Biochemist: This site on the Sporolactobacillus PTS sugar transporter subunit IIA mixes methionines, leucines and isoleucines with charged groups and exposed loop backbone. How does a nanobody cover the oily parts while satisfying the polar ones?

The target is: MTIQIGFQSSDIYSLSAANQQELFNLLGEELVKRGDVVETFSEAVYNREKQYPTALDMQPVFAGGPNIAIPHTEPRYCKSRKVVVVRLSQPIDFYNMINPKQNLPVQYLFAILNNDPSTQTNILASLMDLFKSDHFLEKLGKAANSNDVYDVLKQYANVVCA

The starting nanobody, numbered sequentially like the target, is: EVQLVESGGGLVQPGGSLRLSCAASGRTISGFPVGWFRQAPGQEREFVALILQNDAFTDYSDSAKGRFTISRDNAKNTVYLQMNSLKPEDTGVYFCAARDILREEGMYWGQGTQVTVSS

Predicted complex (target, then binder):
Amino acid sequence: MTIQIGFQSSDIYSLSAANQQELFNLLGEELVKRGDVVETFSEAVYNREKQYPTALDMQPVFAGGPNIAIPHTEPRYCKSRKVVVVRLSQPIDFYNMINPKQNLPVQYLFAILNNDPSTQTNILASLMDLFKSDHFLEKLGKAANSNDVYDVLKQYANVVCA
Amino acid sequence: EVQLVESGGGLVQPGGSLRLSCAASGRTISGFPVGWFRQAPGQEREFVALILQNDAFTDYSDSAKGRFTISRDNAKNTVYLQMNSLKPEDTGVYFCAARDILREEGMYWGQGTQVTVSS
């Protein structure tokens, strides 16, 4: 099974936020500074998440492991093509992408940035392959900081230097 | 665009089985999360089961666990719901929904197939 997502250590964040709005504001501010998104990204991704949730219930895959959300927005808000990983200091409530009445405590975001819609066809499948990998969710759940997260990702996915 | 057509519903006795199909056309749904929902008369539509890219990522409502199995055949662009040990409270219209989360803002819904469980 080939996992084709490259991760850079600089795209892995640890954030503390009280709610989704604060979380996306903090994340968006950092991504604007790095030139990865436009200034309106945080509002766009927050509004999209509220209307079209992206959380995944990981308990069927590994009970007791972290739940994950994959927030994203339209290509016009993105200046790059990458996955940004956010470890939350405490879980934040998100809604399930298929069962939108189900509230899930989410510990990690795998935010998808894609400024070229012609090339994004396999990113979701690649993320799902990563998340189901043996011991991945267990190891991710034990990570204490962004360096630990990067070390876990290196075991399962290609690391790409840009 | 994606069009979804459910089939396989019908009348069945309590304890019986049915297999529902959700056939997709227009585009492949092999990369899409898919859910089954049901709605009894006068009730809100309720979640039954979901499947992501494959069977490692499935989940079920409490009422469906242990009795229902969701699966997919990507070569046929089709998602299935195997329903065993059916009960009268399983009666309703069953809808499938698929979501292209990277490209679309909402779900594509089928028109539904009727399941009736009666003695």

Structural biologist: We can compare replacements against the best design so far, the reference. All structures and binding effects here are computed, not measured.

Biochemist: In the first trial, how do G31N, N54D, I101V and M107P affect the bound state?

Structural biologist: It is predicted to be greatly destabilised, with no reliable pose. In the reference, CDR3's Ile101 lies against target Ile70, Met97 and Leu124, while the other three residues only graze the target. The four effects cannot be separated here.

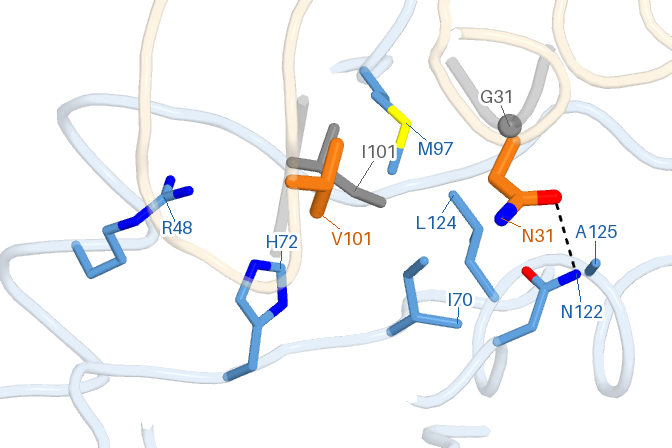
I101V and G31N near target Ile70, His72, Met97 and Leu124, with old side chains gray, new ones orange and target residues blue. The close-ups each come from a single predicted structure, whose polar contacts are dashed; the text counts only contacts that most of the models share.

Biochemist: What is the expected outcome of P33Y with F57V?

Structural biologist: Likely much impaired, and no pose is convincing. CDR1's Pro33 rests on target Met97 and Ile98, and CDR2's Phe57 spans target Met58, Val61, Met128, Phe131 and Lys132. Tyrosine may crowd the first patch, or valine underfill the second.

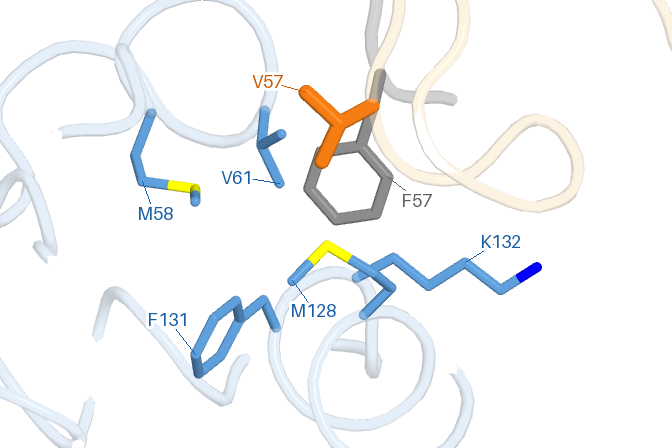
F57V beside target Met58, Val61, Met128 and Phe131.

Biochemist: Is binding enhanced by A56V, F57S, R99T and E104L?

Structural biologist: No, predicted binding is sharply diminished, and the pose is uncertain. Besides Phe57's ring, the binder gives up Arg99, which hydrogen-bonds to the backbone of target Tyr52, Pro53 and Met97. Short polar side chains probably cannot do either job.

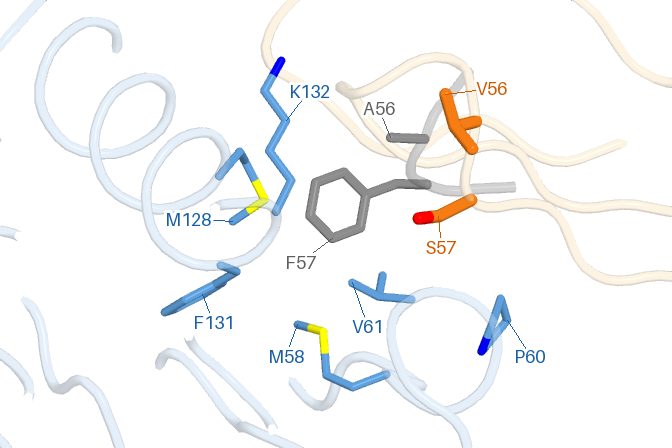
F57S and A56V near target Val61, Met128 and Lys132.

Biochemist: If I introduce D59I and L102T, does binding go down?

Structural biologist: Yes, it is predicted to drop steeply, leaving no dependable pose. Binder Leu102 leans on target His72. Binder Asp59 touches target Pro60 and sits near target Asp57, so removing its charge looks attractive, yet any relief fails to show.

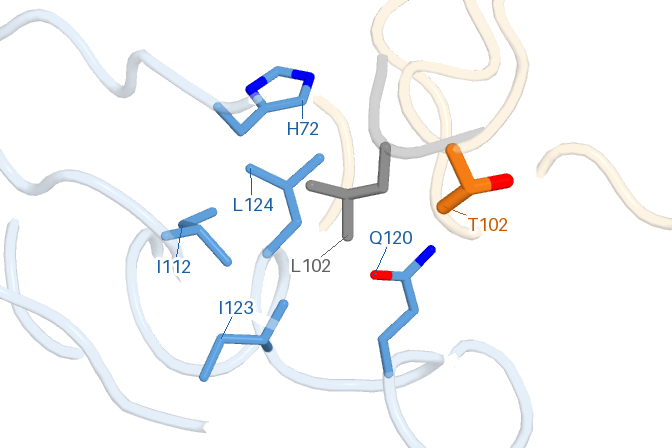
L102T laid onto the earlier design's pose, near target His72 and Ile112.

Biochemist: What do P33A and N54S do to the bound state?

Structural biologist: They strongly destabilise it in the model, which cannot place the nanobody with confidence. Binder Asn54 only brushes target Lys132, so I suspect the loss of the binder's proline ring against target Met97 and Ile98.

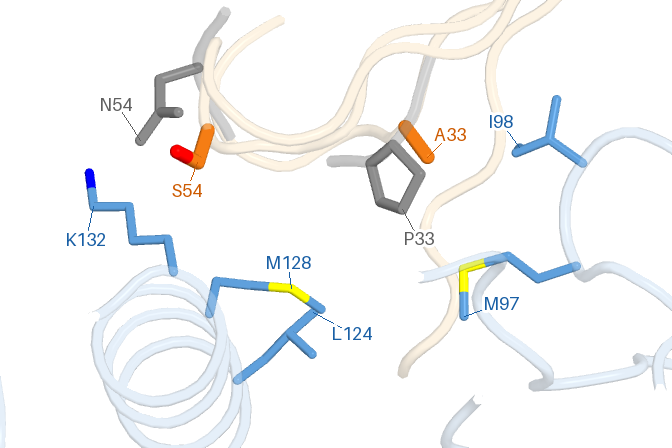
P33A and N54S near target Met97, Ile98 and Lys132.

Biochemist: How should G31N with I101V compare with the reference?

Structural biologist: Binding is likely improved, and this becomes the reference. Binder Asn31 skims target Asn122, Leu124 and Ala125. Binder Val101 loses target Ile70 but keeps Met97, Leu124 and a backbone hydrogen bond to His72. These contacts hardly explain the gain, but the result implicates N54D or M107P in the first trial.

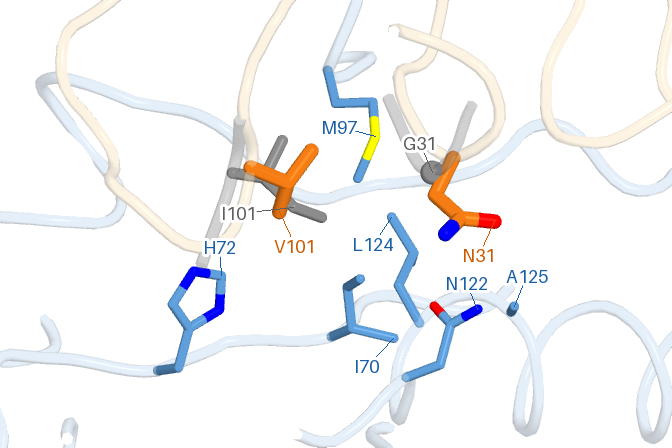
I101V and G31N near target Met97, Asn122, Leu124 and Ala125.

Biochemist: Do A56G and L102W enhance binding?

Structural biologist: No, it is predicted to be essentially unaltered, so the reference stays. Binder Leu102 now only grazes target Thr121 and Ile123, whereas tryptophan reaches target His72, Ile112 and Gln120, with a backbone hydrogen bond to Arg48. Binder position 56 skims target Val61 either way. The extra contacts bring no net benefit.

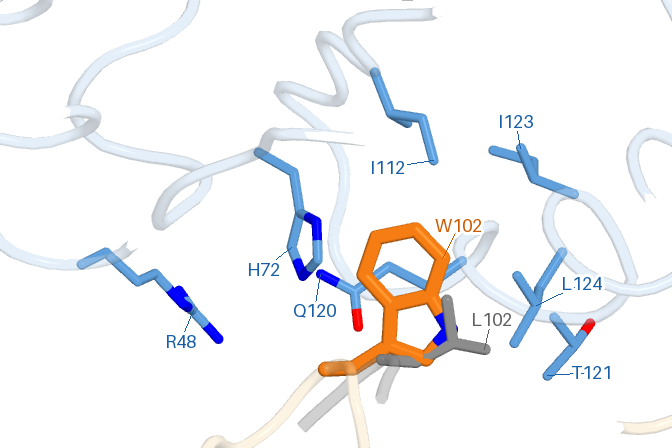
L102W among target Arg48, His72, Ile112 and Gln120.

Biochemist: And if I pair D59L with L102W, does binding fall?

Structural biologist: Yes, the predicted fall is large. Binder Trp102 again meets target His72 and Ile112, but Leu59 shifts from target Pro60 to Val61. Binder Pro33, Phe47 and Leu52 lose target Ile98, Asn99 and Leu56, respectively, though other contacts form. Since tryptophan was tolerated before, D59L is the likelier cause.

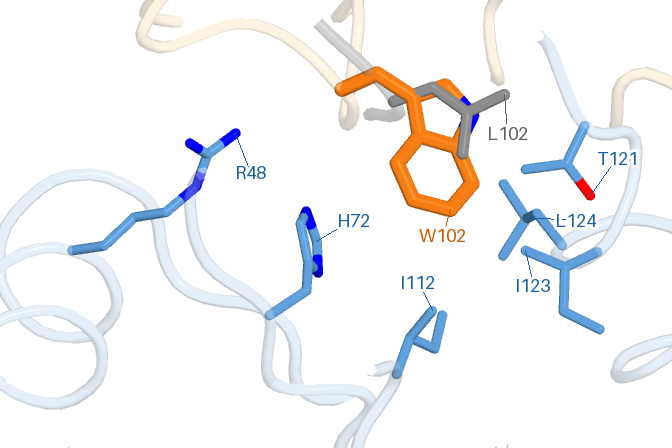
L102W beside target His72, Ile112, Thr121 and Leu124.

Biochemist: How does the bound state respond to D55T and D59L?

Structural biologist: It is predicted to be severely destabilised, without a credible pose. Binder Asp55 has no lasting target contact. All three variants with a hydrophobe at binder position 59 fare badly, suggesting that this position prefers a polar residue, although it is never changed alone.

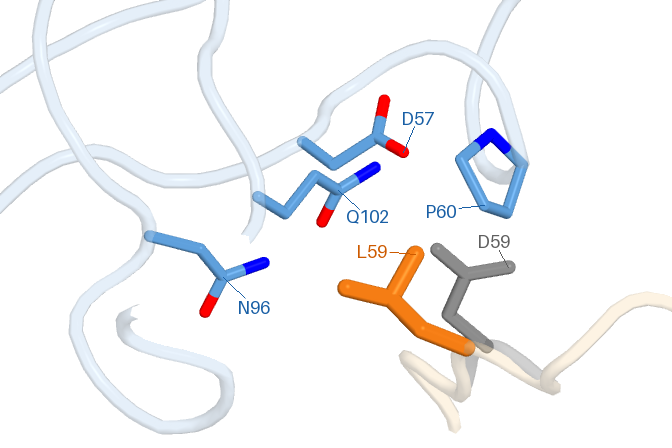
D59L laid onto the earlier design's pose, near target Asp57 and Pro60.

Biochemist: What do you expect from P33A with L102W?

Structural biologist: Binding is likely impaired. Binder Trp102 makes its familiar contacts, but Ala33 keeps only target Ile98, losing Met97, and binder Gln53 leaves target Met128. That fits the idea that proline's ring fills this spot better than a methyl group.

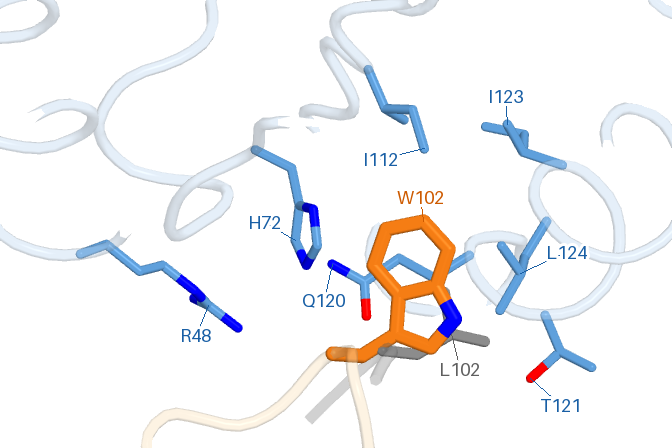
L102W near target Arg48, His72, Ile112 and Leu124.

Biochemist: Is binding enhanced by F57L and R99Y?

Structural biologist: No, it is greatly diminished in the prediction, and no pose is trustworthy. Leucine offers less surface than the binder's Phe57, and tyrosine probably cannot reproduce the several hydrogen bonds that Arg99 makes to the target's backbone.

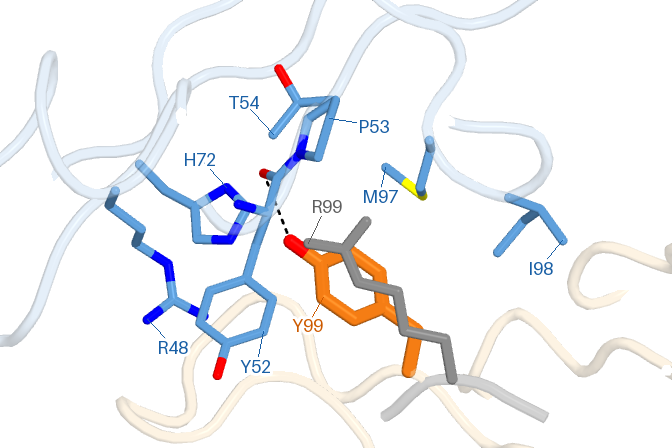
R99Y beside target Tyr52, Pro53 and Met97.

Biochemist: If I combine F57L with V101P, does binding go down?

Structural biologist: Yes, it is predicted to drop. Binder Pro101 preserves valine's contacts and adds a backbone hydrogen bond to target Arg48. Binder Leu57 holds target Met128 and Lys132 but loses Met58, Val61 and Phe131, plausibly the costly part. The milder drop with Arg99 retained hints that the arginine matters too.

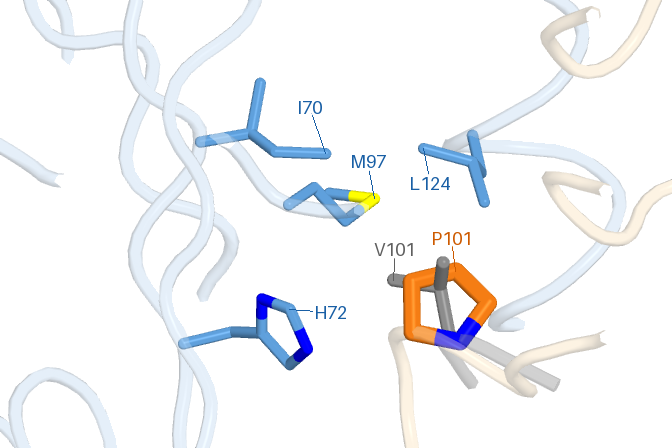
V101P near target His72, Met97 and Leu124.

Biochemist: What is the impact of L52Y, V101F, L102W and E104L on the bound state?

Structural biologist: It is predicted to be greatly stabilised, making this the reference. Binder Tyr52 keeps leucine's contact with target Leu56, adds Met97, and hydrogen-bonds to target Asn96 and the Asp57 backbone. Binder Phe101 extends beyond valine's reach to target Thr54, Ile70 and His72, while Trp102 covers target His72, Ile112 and Ile123. Binder Leu104 trades glutamate's salt bridge with target Arg48 for packing against target Arg48, Tyr52 and Glu74. Fuller coverage and new hydrogen bonds plausibly help, but no single replacement can take the credit.

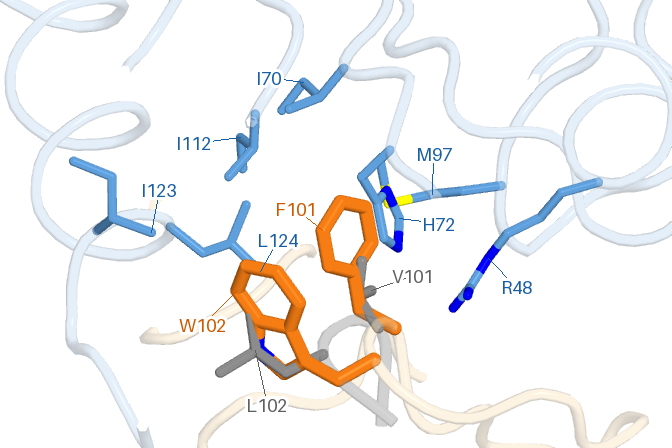
V101F and L102W among target Ile70, His72, Met97 and Ile112.

Biochemist: What is the forecast for L50I with Y52W?

Structural biologist: Binding is likely much impaired. Binder Ile50 touches target Ile98 just as leucine does. Binder Trp52 gains target Leu124 and Met128 but forfeits both of tyrosine's hydrogen bonds, suggesting that the hydroxyl is worth more than added bulk.

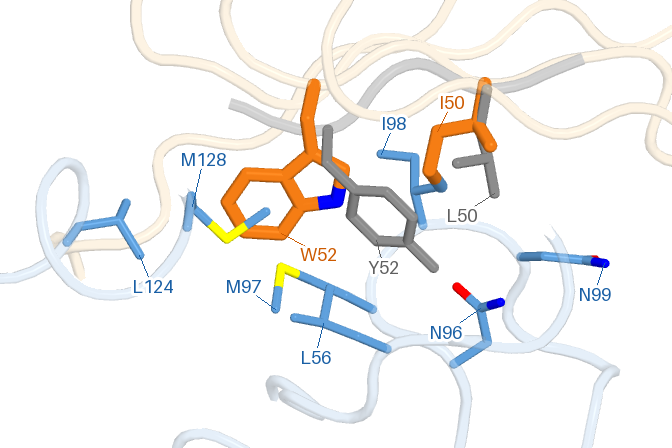
Y52W and L50I near target Leu56, Asn96, Met97 and Ile98.

Biochemist: Do Y52L, A56G, F101V and W102L enhance binding?

Structural biologist: No, it is predicted to be much diminished. Binder Leu52 lacks the hydrogen bonds, Gly56 gives up alanine's contact with target Met128, Val101 loses target Thr54 and Ile70, and Leu102 loses target Ile112. Binder Leu104 remains, so it seems insufficient without the aromatics.

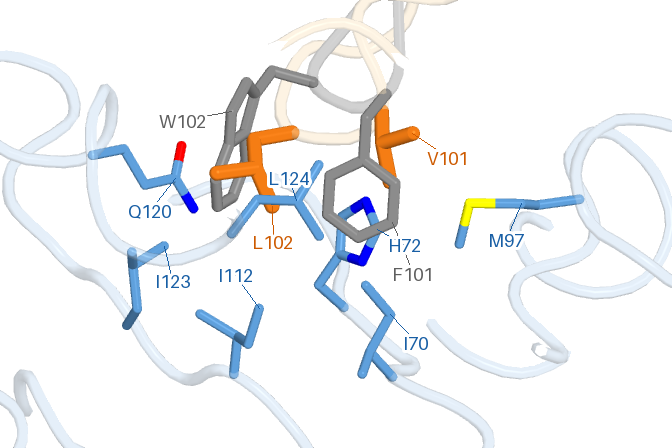
F101V and W102L near target Ile70, His72 and Ile112.

Biochemist: If I introduce W102F and L104P, does binding go down?

Structural biologist: Yes, a drop is predicted. Binder Phe102 exchanges target Ile123 for Leu124, and Pro104 loses target Glu74. Their backbone hydrogen bonds survive, so reduced reach or a stiffened CDR3 may be responsible.

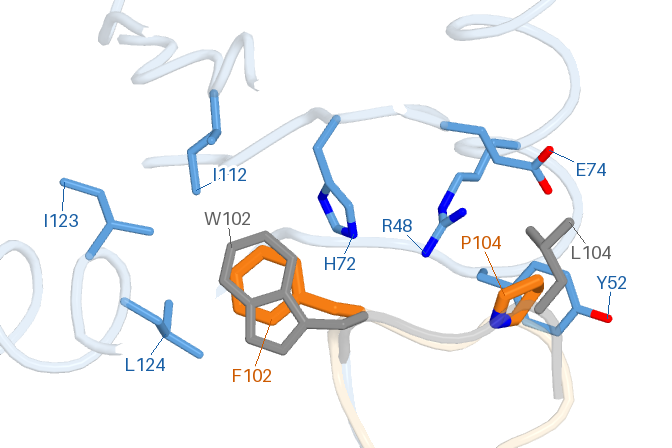
W102F and L104P near target Arg48, Tyr52, His72 and Glu74.

Biochemist: Which design comes out best overall?

Structural biologist: The one carrying G31N, L52Y, I101F, L102W and E104L. Its modelled interface is confident, and its predicted binding far exceeds the start's.

Its sequence is: EVQLVESGGGLVQPGGSLRLSCAASGRTISNFPVGWFRQAPGQEREFVALIYQNDAFTDYSDSAKGRFTISRDNAKNTVYLQMNSLKPEDTGVYFCAARDFWRLEGMYWGQGTQVTVSS

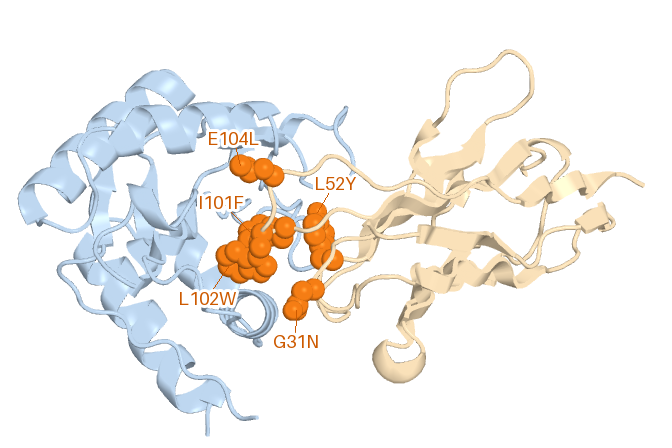
The whole final complex, with the target pale blue, the binder pale orange and side chains that differ from the start as orange spheres.

Biochemist: So what does this target want from a binder?

Structural biologist: The predictions favour aromatics on its hydrophobic patches: binder Phe57 against target Met58, Met128 and Phe131, and binder Phe101 and Trp102 around target His72, with Leu104 alongside. They favour hydrogen-bond donors facing its loops, namely binder Tyr52 and Arg99, and compact packing from binder Pro33 and Leu50 on target Ile98. They disfavour shrinking binder position 57, replacing Pro33 or Arg99, losing the hydroxyl at 52, or making 59 hydrophobic despite the nearby like charge. Each preference is inferred from replacements made in combination.